Side-chain replacements in a nanobody designed against a Bradyrhizobium phage protein

The target is a phage protein from Bradyrhizobium, or possibly one domain of it. The site is almost entirely helical and mixes nonpolar side chains with basic and acidic ones.

Target sequence: MPFSVRGYYADRPQMVTKETARRAFAKAVEWHVVERFTDVTVSDGKKSYSIDEFSLAMAHQEIANTVEAAAELGPKGEGEMKFNSTTRAT

Starting binder, a 116-residue nanobody (VHH): EVQLVESGGGQVETGGSLRLSCQASGSVSSILFMAWFRQRPGKEREFVATIILRGGLTTYGSSVKGRFTISRDNAKSTVYLQMNSLKPEDTAVYYCYAVTEDSSSWGQGTQVTVSS

Co-folded model of the target and the binder:
């Protein structure tokens, strides 16, 4: 599920797409802190988040993923997704 | 990868204070944010506080706001949780959590017990 990072640079709207929540968050923080963008948000296609809201959402999703991983040895086919919070090492 | 080690837990009386530490090692320069979570007996792990390392933006859970303070050490890859005015409801295992662009990590947890 792609994530959209939006913000304003010199009052001009900008948007980029990232494939993972962590990469979207990293871009959002870079825009907000380093590049001095304003009104930076991240969207998962359903909801739009401020940077701090998105960090909380990622942490809660990680708790949910941990529970699902613990059950992975038993049931099959139930890795329902709310976020794709895991990034491959590629 | 990032490894996290919590310390500073222990037993304290109601109204007391503790300071938890979370020391990060490994790819620490890539950490985007760190957080504290806790798991109270019989409950799910719940949010306590976050700090976004660049810029220092902090956020707190409503049950701890005004009593707990998350902070960082400029010279170390360490985040602290100062816990004041402790209540029996604060008894939990406290977990440190960190996110990089490529991974996330949990610490092993440190027990905090607040007695009456």
């Amino acid at each position: 599920m792609p994530f959209s990072v939006r913000g304003y640079y010199a009052d001009r709207p900008q948007m980029v797409t990232k494939e993972t929540a962590r990469r979207a968050f990293a871009k959002a923080v870079e825009w907000h802190v380093v590049e001095r963008f304003t009104d930076v948000t991240v969207s998962d296609g359903k909801k739009s988040y401020s940077i701090d809201e998105f960090s909380l959402a990622m942490a809660h999703q990680e708790i949910a993923n941990t529970v699902e991983a613990a059950a992975e040895l038993g049931p099959k086919g139930e890795g329902e997704m709310k976020f794709n919070s895991t990034t491959r090492a590629t | 990868e990032v490894q996290l080690v919590e310390s500073g837990g222990g037993q304290v009386e109601t109204g007391g204070s503790l300071r938890l530490s979370c020391q990060a090692s490994g790819s620490v320069s890539s950490i985007l944010f760190m957080a504290w979570f806790r798991q109270r007996p019989g409950k799910e792990r719940e949010f306590v506080a976050t700090i976004i390392l660049r810029g220092g933006l902090t956020t707190y859970g409503s049950s701890v706001k005004g009593r707990f303070t998350i902070s960082r050490d400029n010279a170390k890859s360490t985040v602290y949780l100062q816990m004041n005015s402790l209540k029996p409801e604060d008894t939990a295992v406290y977990y440190c959590y960190a996110v990089t662009e490529d991974s996330s990590s949990w610490g092993q947890g440190t027990q905090v017990t607040v007695s009456s």

All structures here are computed, and every effect on binding is a prediction drawn from them, not a measurement. Residues are numbered sequentially along each chain, not by an antibody scheme.

In the starting model, binder L32, F33 and I52 gather around target F25, CDR3 meets target R22, R23 and E62, and the framework lies against target residues from L56 to I63. Each mutant is built from and compared with the parent, meaning the best design so far. All replacements are in the binder.

Mutant 1. Consider R to E at position 54 and T to S at position 59, both in CDR2. Relative to the parent, predicted affinity is lowered. In the parent, R54 rests on target V33, while T59 only grazes target D52. The mutant cannot be placed reliably on the target, so its contacts cannot show whether the charge reversal or the lost methyl group matters. The starting design remains the parent.

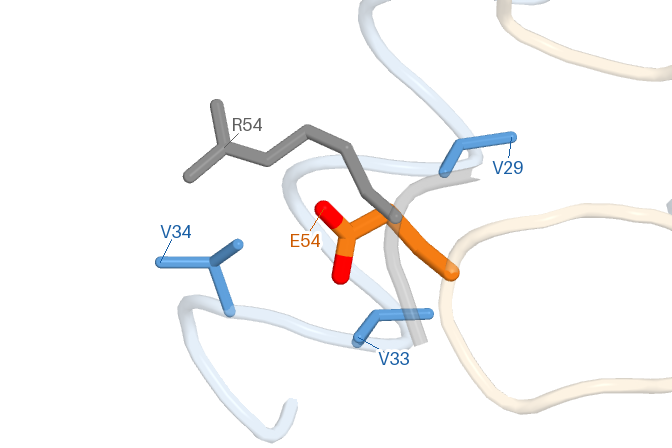
R to E at position 54 near target V29, V33 and V34, with the old side chain gray, the new one orange and target residues blue. Here and below, any dashes link polar atoms that lie close in one sampled model; the text follows the consensus of the predictions, so the two can differ.

Mutant 2. Replacing L with D at position 32 and L with I at position 57 is predicted to make binding much weaker. L32 in CDR1 lies against target F25 and A26, and L57 in CDR2 against target D52. No dependable complex emerges for the mutant. Burying a carboxylate on a nonpolar patch is the likelier cost, although the two replacements are not separated. Neither is kept.

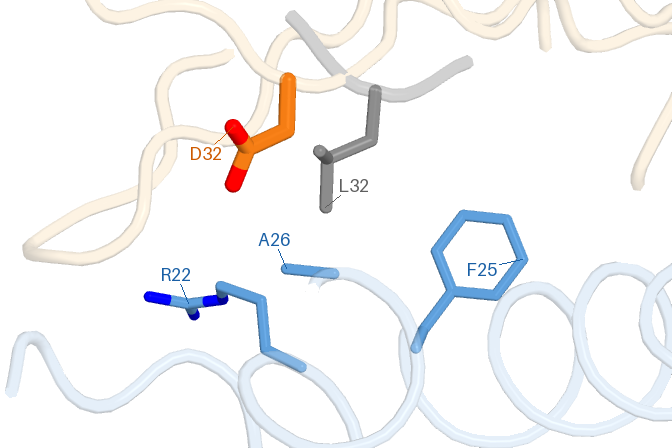
L to D at position 32, with target R22, F25 and A26.

Mutant 3. Computed affinity after F to I at position 33, E to D at position 101 and S to T at position 103 stands below that of the parent. F33 covers target F25, S55 and M58. E101 touches target R23 and A26 and makes a backbone hydrogen bond to R22, which binder S103 skims. Shorter side chains at 33 and 101 may reach these partners less well, but the mutant's placement is uncertain. The parent is retained.

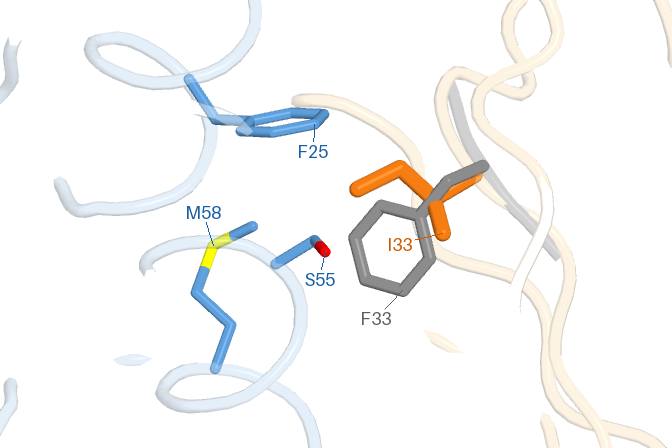
F to I at position 33, overlaid on the parent's pose, with target F25, S55 and M58.

Mutant 4. Judged against the parent, the mutant with F to R at position 33, G to A at position 55 and V to M at position 99 has a firmer predicted hold on the target. In CDR3, V99 meets only target R22, whereas M99 also reaches F25 and M58. R33 keeps the phenylalanine's contact with target F25 but gives up S55 and M58, and binder position 55 stays at the fringe of target V33. Binder F37 and Y97 lose target H60 and A59, respectively. The long, flexible methionine plausibly fills nonpolar space that valine cannot, though its share of the gain is not isolated. This mutant becomes the parent.

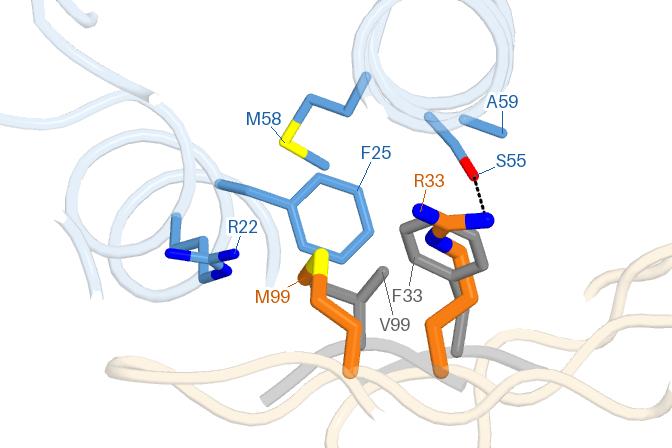
F to R at position 33 and V to M at position 99, with target R22, F25, S55, M58 and A59.

Mutant 5. R to A at position 54 with S to G at position 104, both within the binding loops, favors binding in the model. In the current parent, R54 only brushes target V29, V33 and V34, whereas A54 settles against V33. Position 104 has scant contact with target R22 either way. Binder R33 gains target M58, and E101 loses target A26. A methyl group may suit the valine patch better than a long charged chain, while glycine may ease the CDR3 turn. Both replacements carry forward.

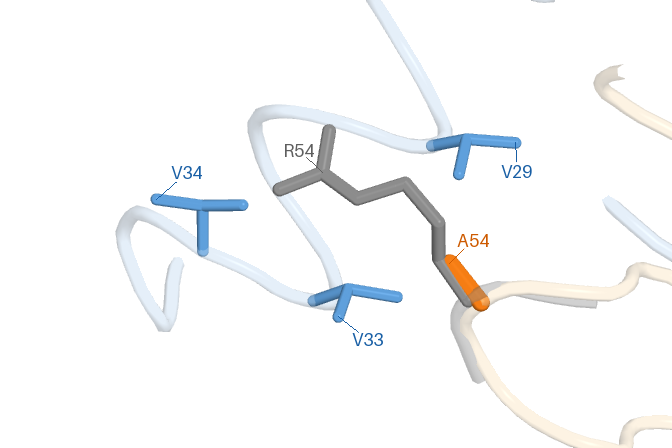
R to A at position 54, with target V29, V33 and V34.

Mutant 6. What is modeled here is R to Q at position 33 with S to K at position 103, and it appears to impair binding greatly. In this parent, R33 lies on target F25 and M58, hydrogen-bonds to S55 and forms a salt bridge with E62. Q33 still reaches target F25 and S55 but loses M58 and the salt bridge, while K103 stays peripheral. The missing charge pair is a likely cause, and a new hydrogen bond from binder W106 to target E62 seems not to compensate. The parent stands.

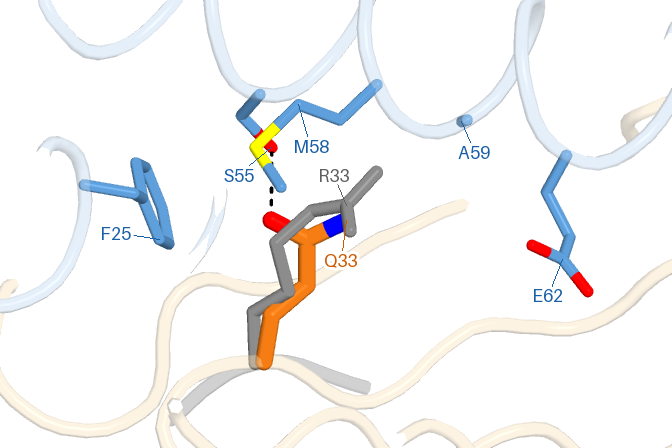
R to Q at position 33, with target F25, S55, M58, A59 and E62.

Mutant 7. Consider I to V at position 52 and L to I at position 57. Relative to the parent, expected affinity is raised. V52 preserves the contacts with target F25 and V29, and I57 adds target I51 to the existing contact with D52. The two beta-branched side chains may together fit CDR2 more closely to this largely nonpolar surface. This mutant is the new parent.

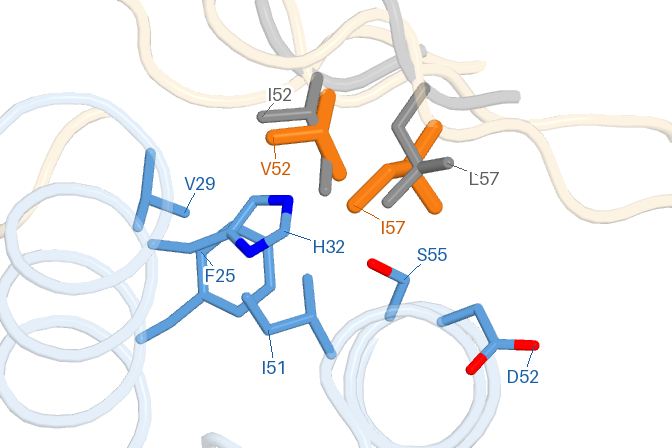
I to V at position 52 and L to I at position 57, with target F25, V29, I51 and D52.

Mutant 8. Replacing D with G at position 102 and S with T at position 103 makes predicted binding about the same. The salt bridge from D102 to target R23 gives way to a backbone hydrogen bond from G102 to target R22, and binder E101 regains target A26. T103 merely skirts target R22 and E78. The gains may offset the loss, and the parent is unchanged.

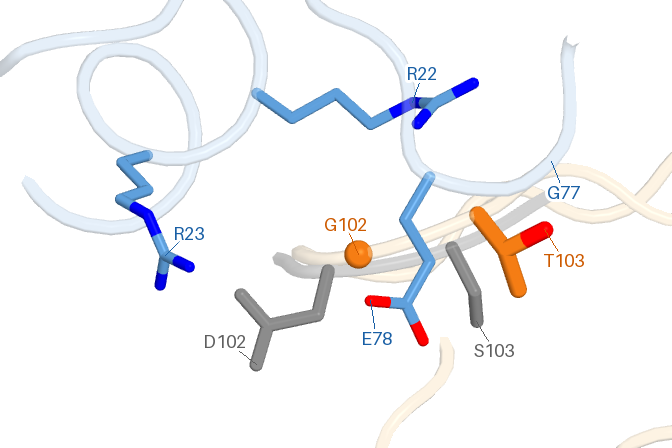
D to G at position 102 and S to T at position 103, with target R22, R23, G77 and E78.

Mutant 9. Modeled affinity after R to H at position 33, T to E at position 50 and T to I at position 59 stands far below that of the parent. H33 and E50 both hydrogen-bond to target S55, but position 33 loses target F25, M58 and E62. Position 59 shifts from target L56 to D52, and binder Y97 loses its hydrogen bond to target E62. Removing a positive charge and adding a negative one probably suits this acidic helix poorly. None is kept.

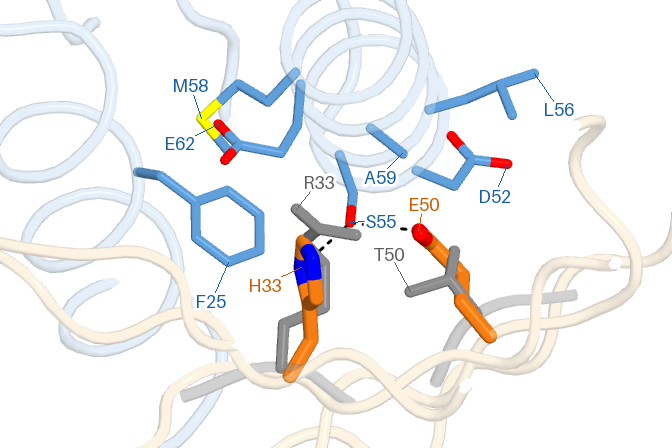
R to H at position 33 and T to E at position 50, with target F25, D52, S55, M58 and E62.

Mutant 10. Judged against the parent, the mutant with R to L at position 33, Y to L at position 97 and S to Y at position 103 has a much looser computed hold. L33 still touches target F25 and S55, and L97 target E62, but the salt bridge and hydrogen bond to E62 both disappear. Y103 remains marginal, and binder M99 loses target F25. Nonpolar contact seems a poor substitute for polar partners around a carboxylate. The mutant is dropped.

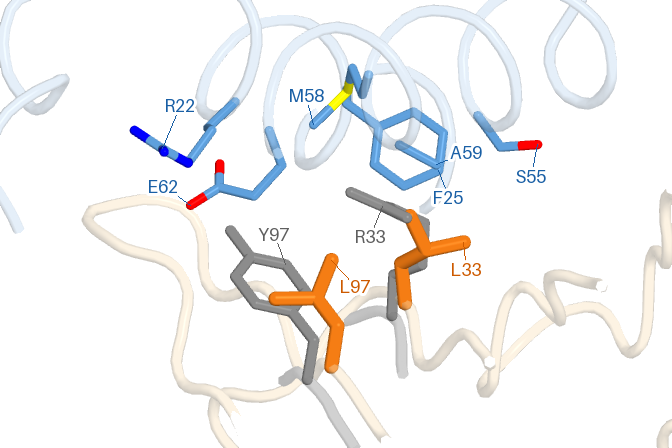
R to L at position 33 and Y to L at position 97, with target F25, S55, M58 and E62.

Mutant 11. L to M at position 32 with G to N at position 104, within CDR1 and CDR3, is predicted to disfavor binding strongly. M32 keeps target A26 but loses F25, and N104, like glycine, hardly meets target R22. Binder E101 and D102 gain backbone hydrogen bonds to that arginine, while W106 loses target T66. Poorer packing on the aromatic ring, a less flexible loop or both could be responsible. The parent is retained.

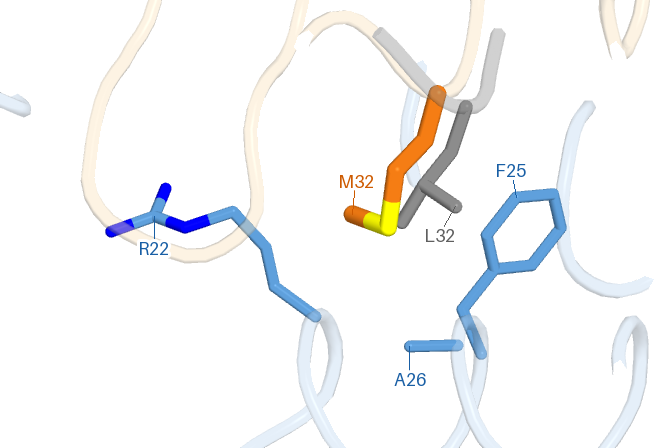
L to M at position 32, with target R22, F25 and A26.

Mutant 12. What is modeled here is R to N at position 33, T to N at position 59 and S to N at position 103, and it appears to impair binding severely. Of the arginine's partners, N33 retains only target F25. N59 stays on target L56 and adds hydrogen bonds to S55 and the D52 backbone, while N103 makes little contact. The new bonds apparently cannot make up for arginine's reach and charge. The parent stands.

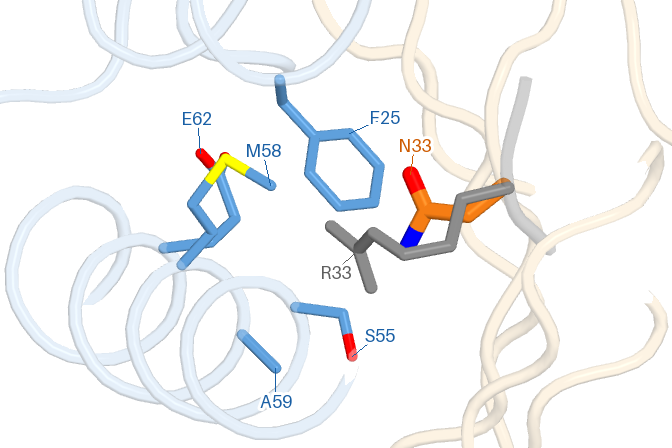
R to N at position 33, with target F25, S55, M58, A59 and E62.

Mutant 13. Consider Y to E at position 97 and S to L at position 103. Relative to the parent, predicted affinity is sharply lowered. Y97 lies against target E62 and hydrogen-bonds to it, whereas E97 brings a second negative charge close. L103, like serine, only brushes target R22, so repulsion at position 97 is the more plausible explanation. Neither replacement is kept.

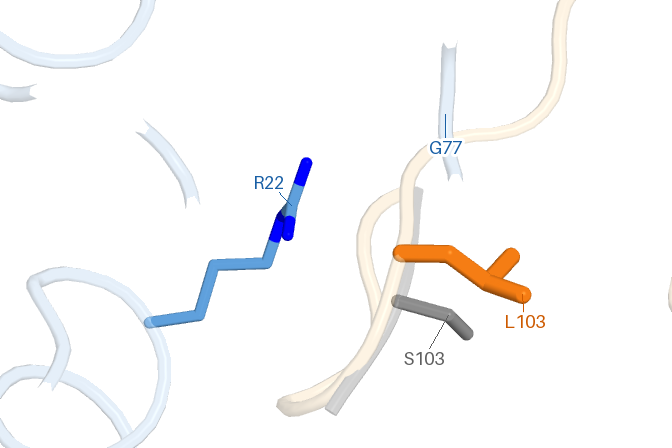
S to L at position 103, with target R22 and G77.

Mutant 14. Replacing T with I at position 59 and Y with L at position 97 is expected to make binding much weaker. The parent's residues contact target L56 and E62, respectively, and the mutant has no trustworthy bound arrangement. Leucine lacks tyrosine's hydrogen-bonding hydroxyl, as in mutant 10, but I59 also occurs in mutant 9, so either may contribute. The parent is unchanged.

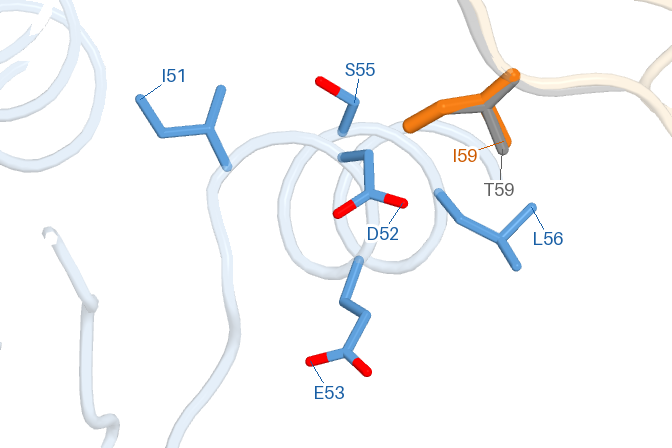
T to I at position 59, overlaid on the parent's pose, with target D52, S55 and L56.

Mutant 15. Predicted affinity after Y to W at position 97, M to H at position 99 and S to R at position 103 stands far below that of the parent. Y97 bonds to target E62, M99 spans target R22, F25 and M58, and S103 borders target R22. Bulkier or stiffer side chains may fit badly, and R103 might repel the target's arginine, but without a reliable complex this is conjecture. The mutant is dropped.

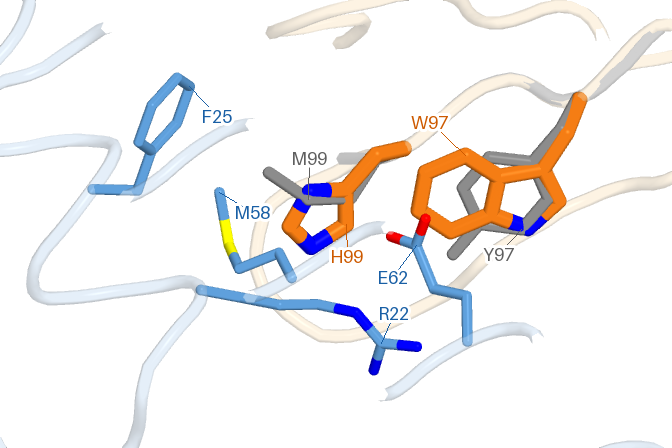
Y to W at position 97 and M to H at position 99, overlaid on the parent's pose, with target R22, F25, M58 and E62.

Mutant 16. Judged against the parent, the mutant with I to L at position 57 and E to D at position 101 has a looser modeled hold. L57 keeps target I51 but loses D52. D101 still rests on target R23, yet neighboring binder D102 loses its salt bridge there, while S103 gains a backbone hydrogen bond to target R22. Either loss could explain why such conservative replacements carry a cost. Neither is kept.

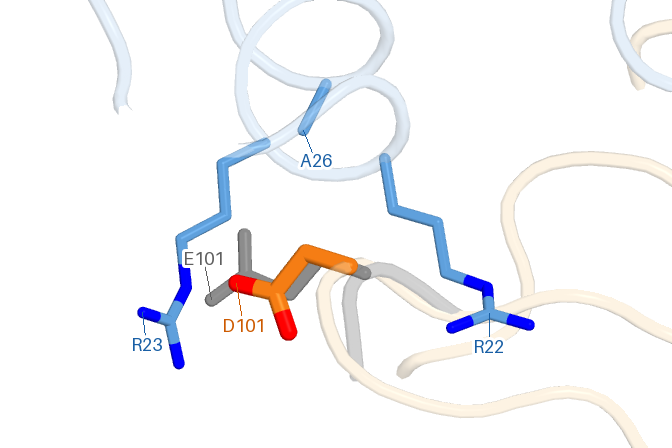
E to D at position 101, with target R22, R23 and A26.

Mutant 17. S to G at position 103 with G to A at position 104, within CDR3, strongly disfavors binding in the model. Both parent residues only graze target R22, as does G103, while A104 has no persistent contact. Binder T100 and E101 even gain backbone hydrogen bonds to target R22, so the contacts do not explain the result. The loop may need glycine's backbone freedom at 104, which would also fit mutants 5 and 11. The parent stands.

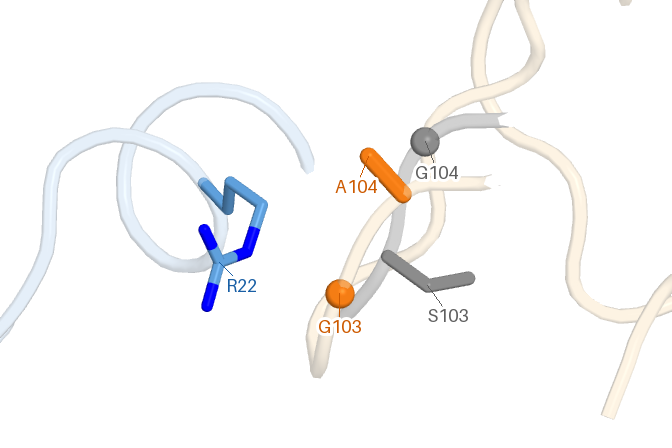
S to G at position 103 and G to A at position 104, with target R22.

Mutant 18. What is modeled here is V to N at position 52, I to H at position 57 and E to W at position 101, and it appears to impair binding greatly. V52 sits on target F25 and V29, I57 on target I51 and D52, and E101 on target R23. The mutant's contacts are unresolved, but polar groups on the nonpolar patch and a bulky ring replacing an acid beside arginine are plausible costs. The parent is retained.

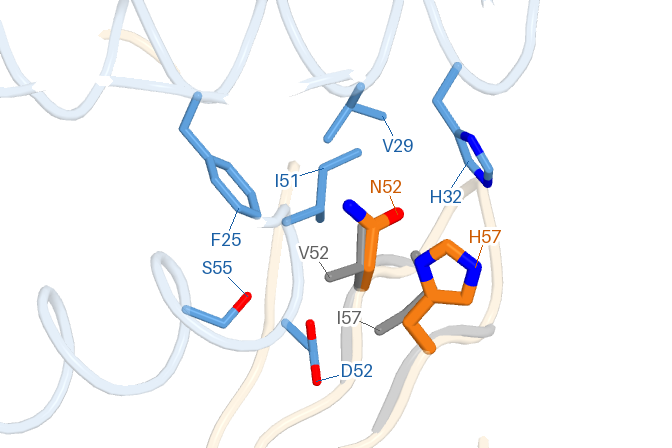
V to N at position 52 and I to H at position 57, overlaid on the parent's pose, with target F25, V29, I51 and D52.

The best design overall is mutant 7, which has a confidently modeled interface and is predicted to bind far better than the start. It carries R33, V52, A54, A55, I57, M99 and G104.

Final sequence: EVQLVESGGGQVETGGSLRLSCQASGSVSSILRMAWFRQRPGKEREFVATIVLAAGITTYGSSVKGRFTISRDNAKSTVYLQMNSLKPEDTAVYYCYAMTEDSGSWGQGTQVTVSS

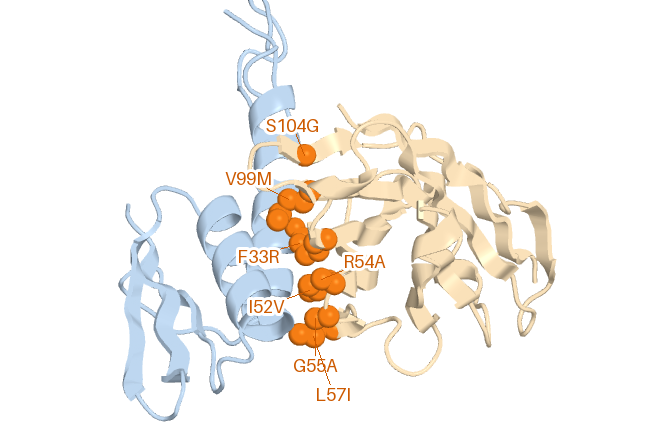
The whole final complex, with the target pale blue, the binder pale orange and side chains that differ from the start as orange spheres.

The predictions favor a binder that surrounds target F25 with nonpolar contact and gives target E62 polar partners. Binder L32, V52 and M99 do the first, Y97 does the second, and R33 does both through its long chain and charged tip. Around this center, the preferred design places a small A54 on target V33, a branched I57 on target I51 and D52, and T59 on target L56, with a flexible G104 in CDR3. Framework F37, E44, F47 and W106 line the target from L56 to V67. Acidic E101 and D102 face target R23, although the D102 salt bridge appears exchangeable for other contacts.

The predictions disfavor shorter, neutral substitutes for R33, loss of Y97, an acid beside target E62, polar residues at binder positions 32 and 52, and a side chain at 104. Extra hydrogen bonds do not by themselves signal better predicted binding. Because every mutant combines replacements, each single-position preference remains an inference.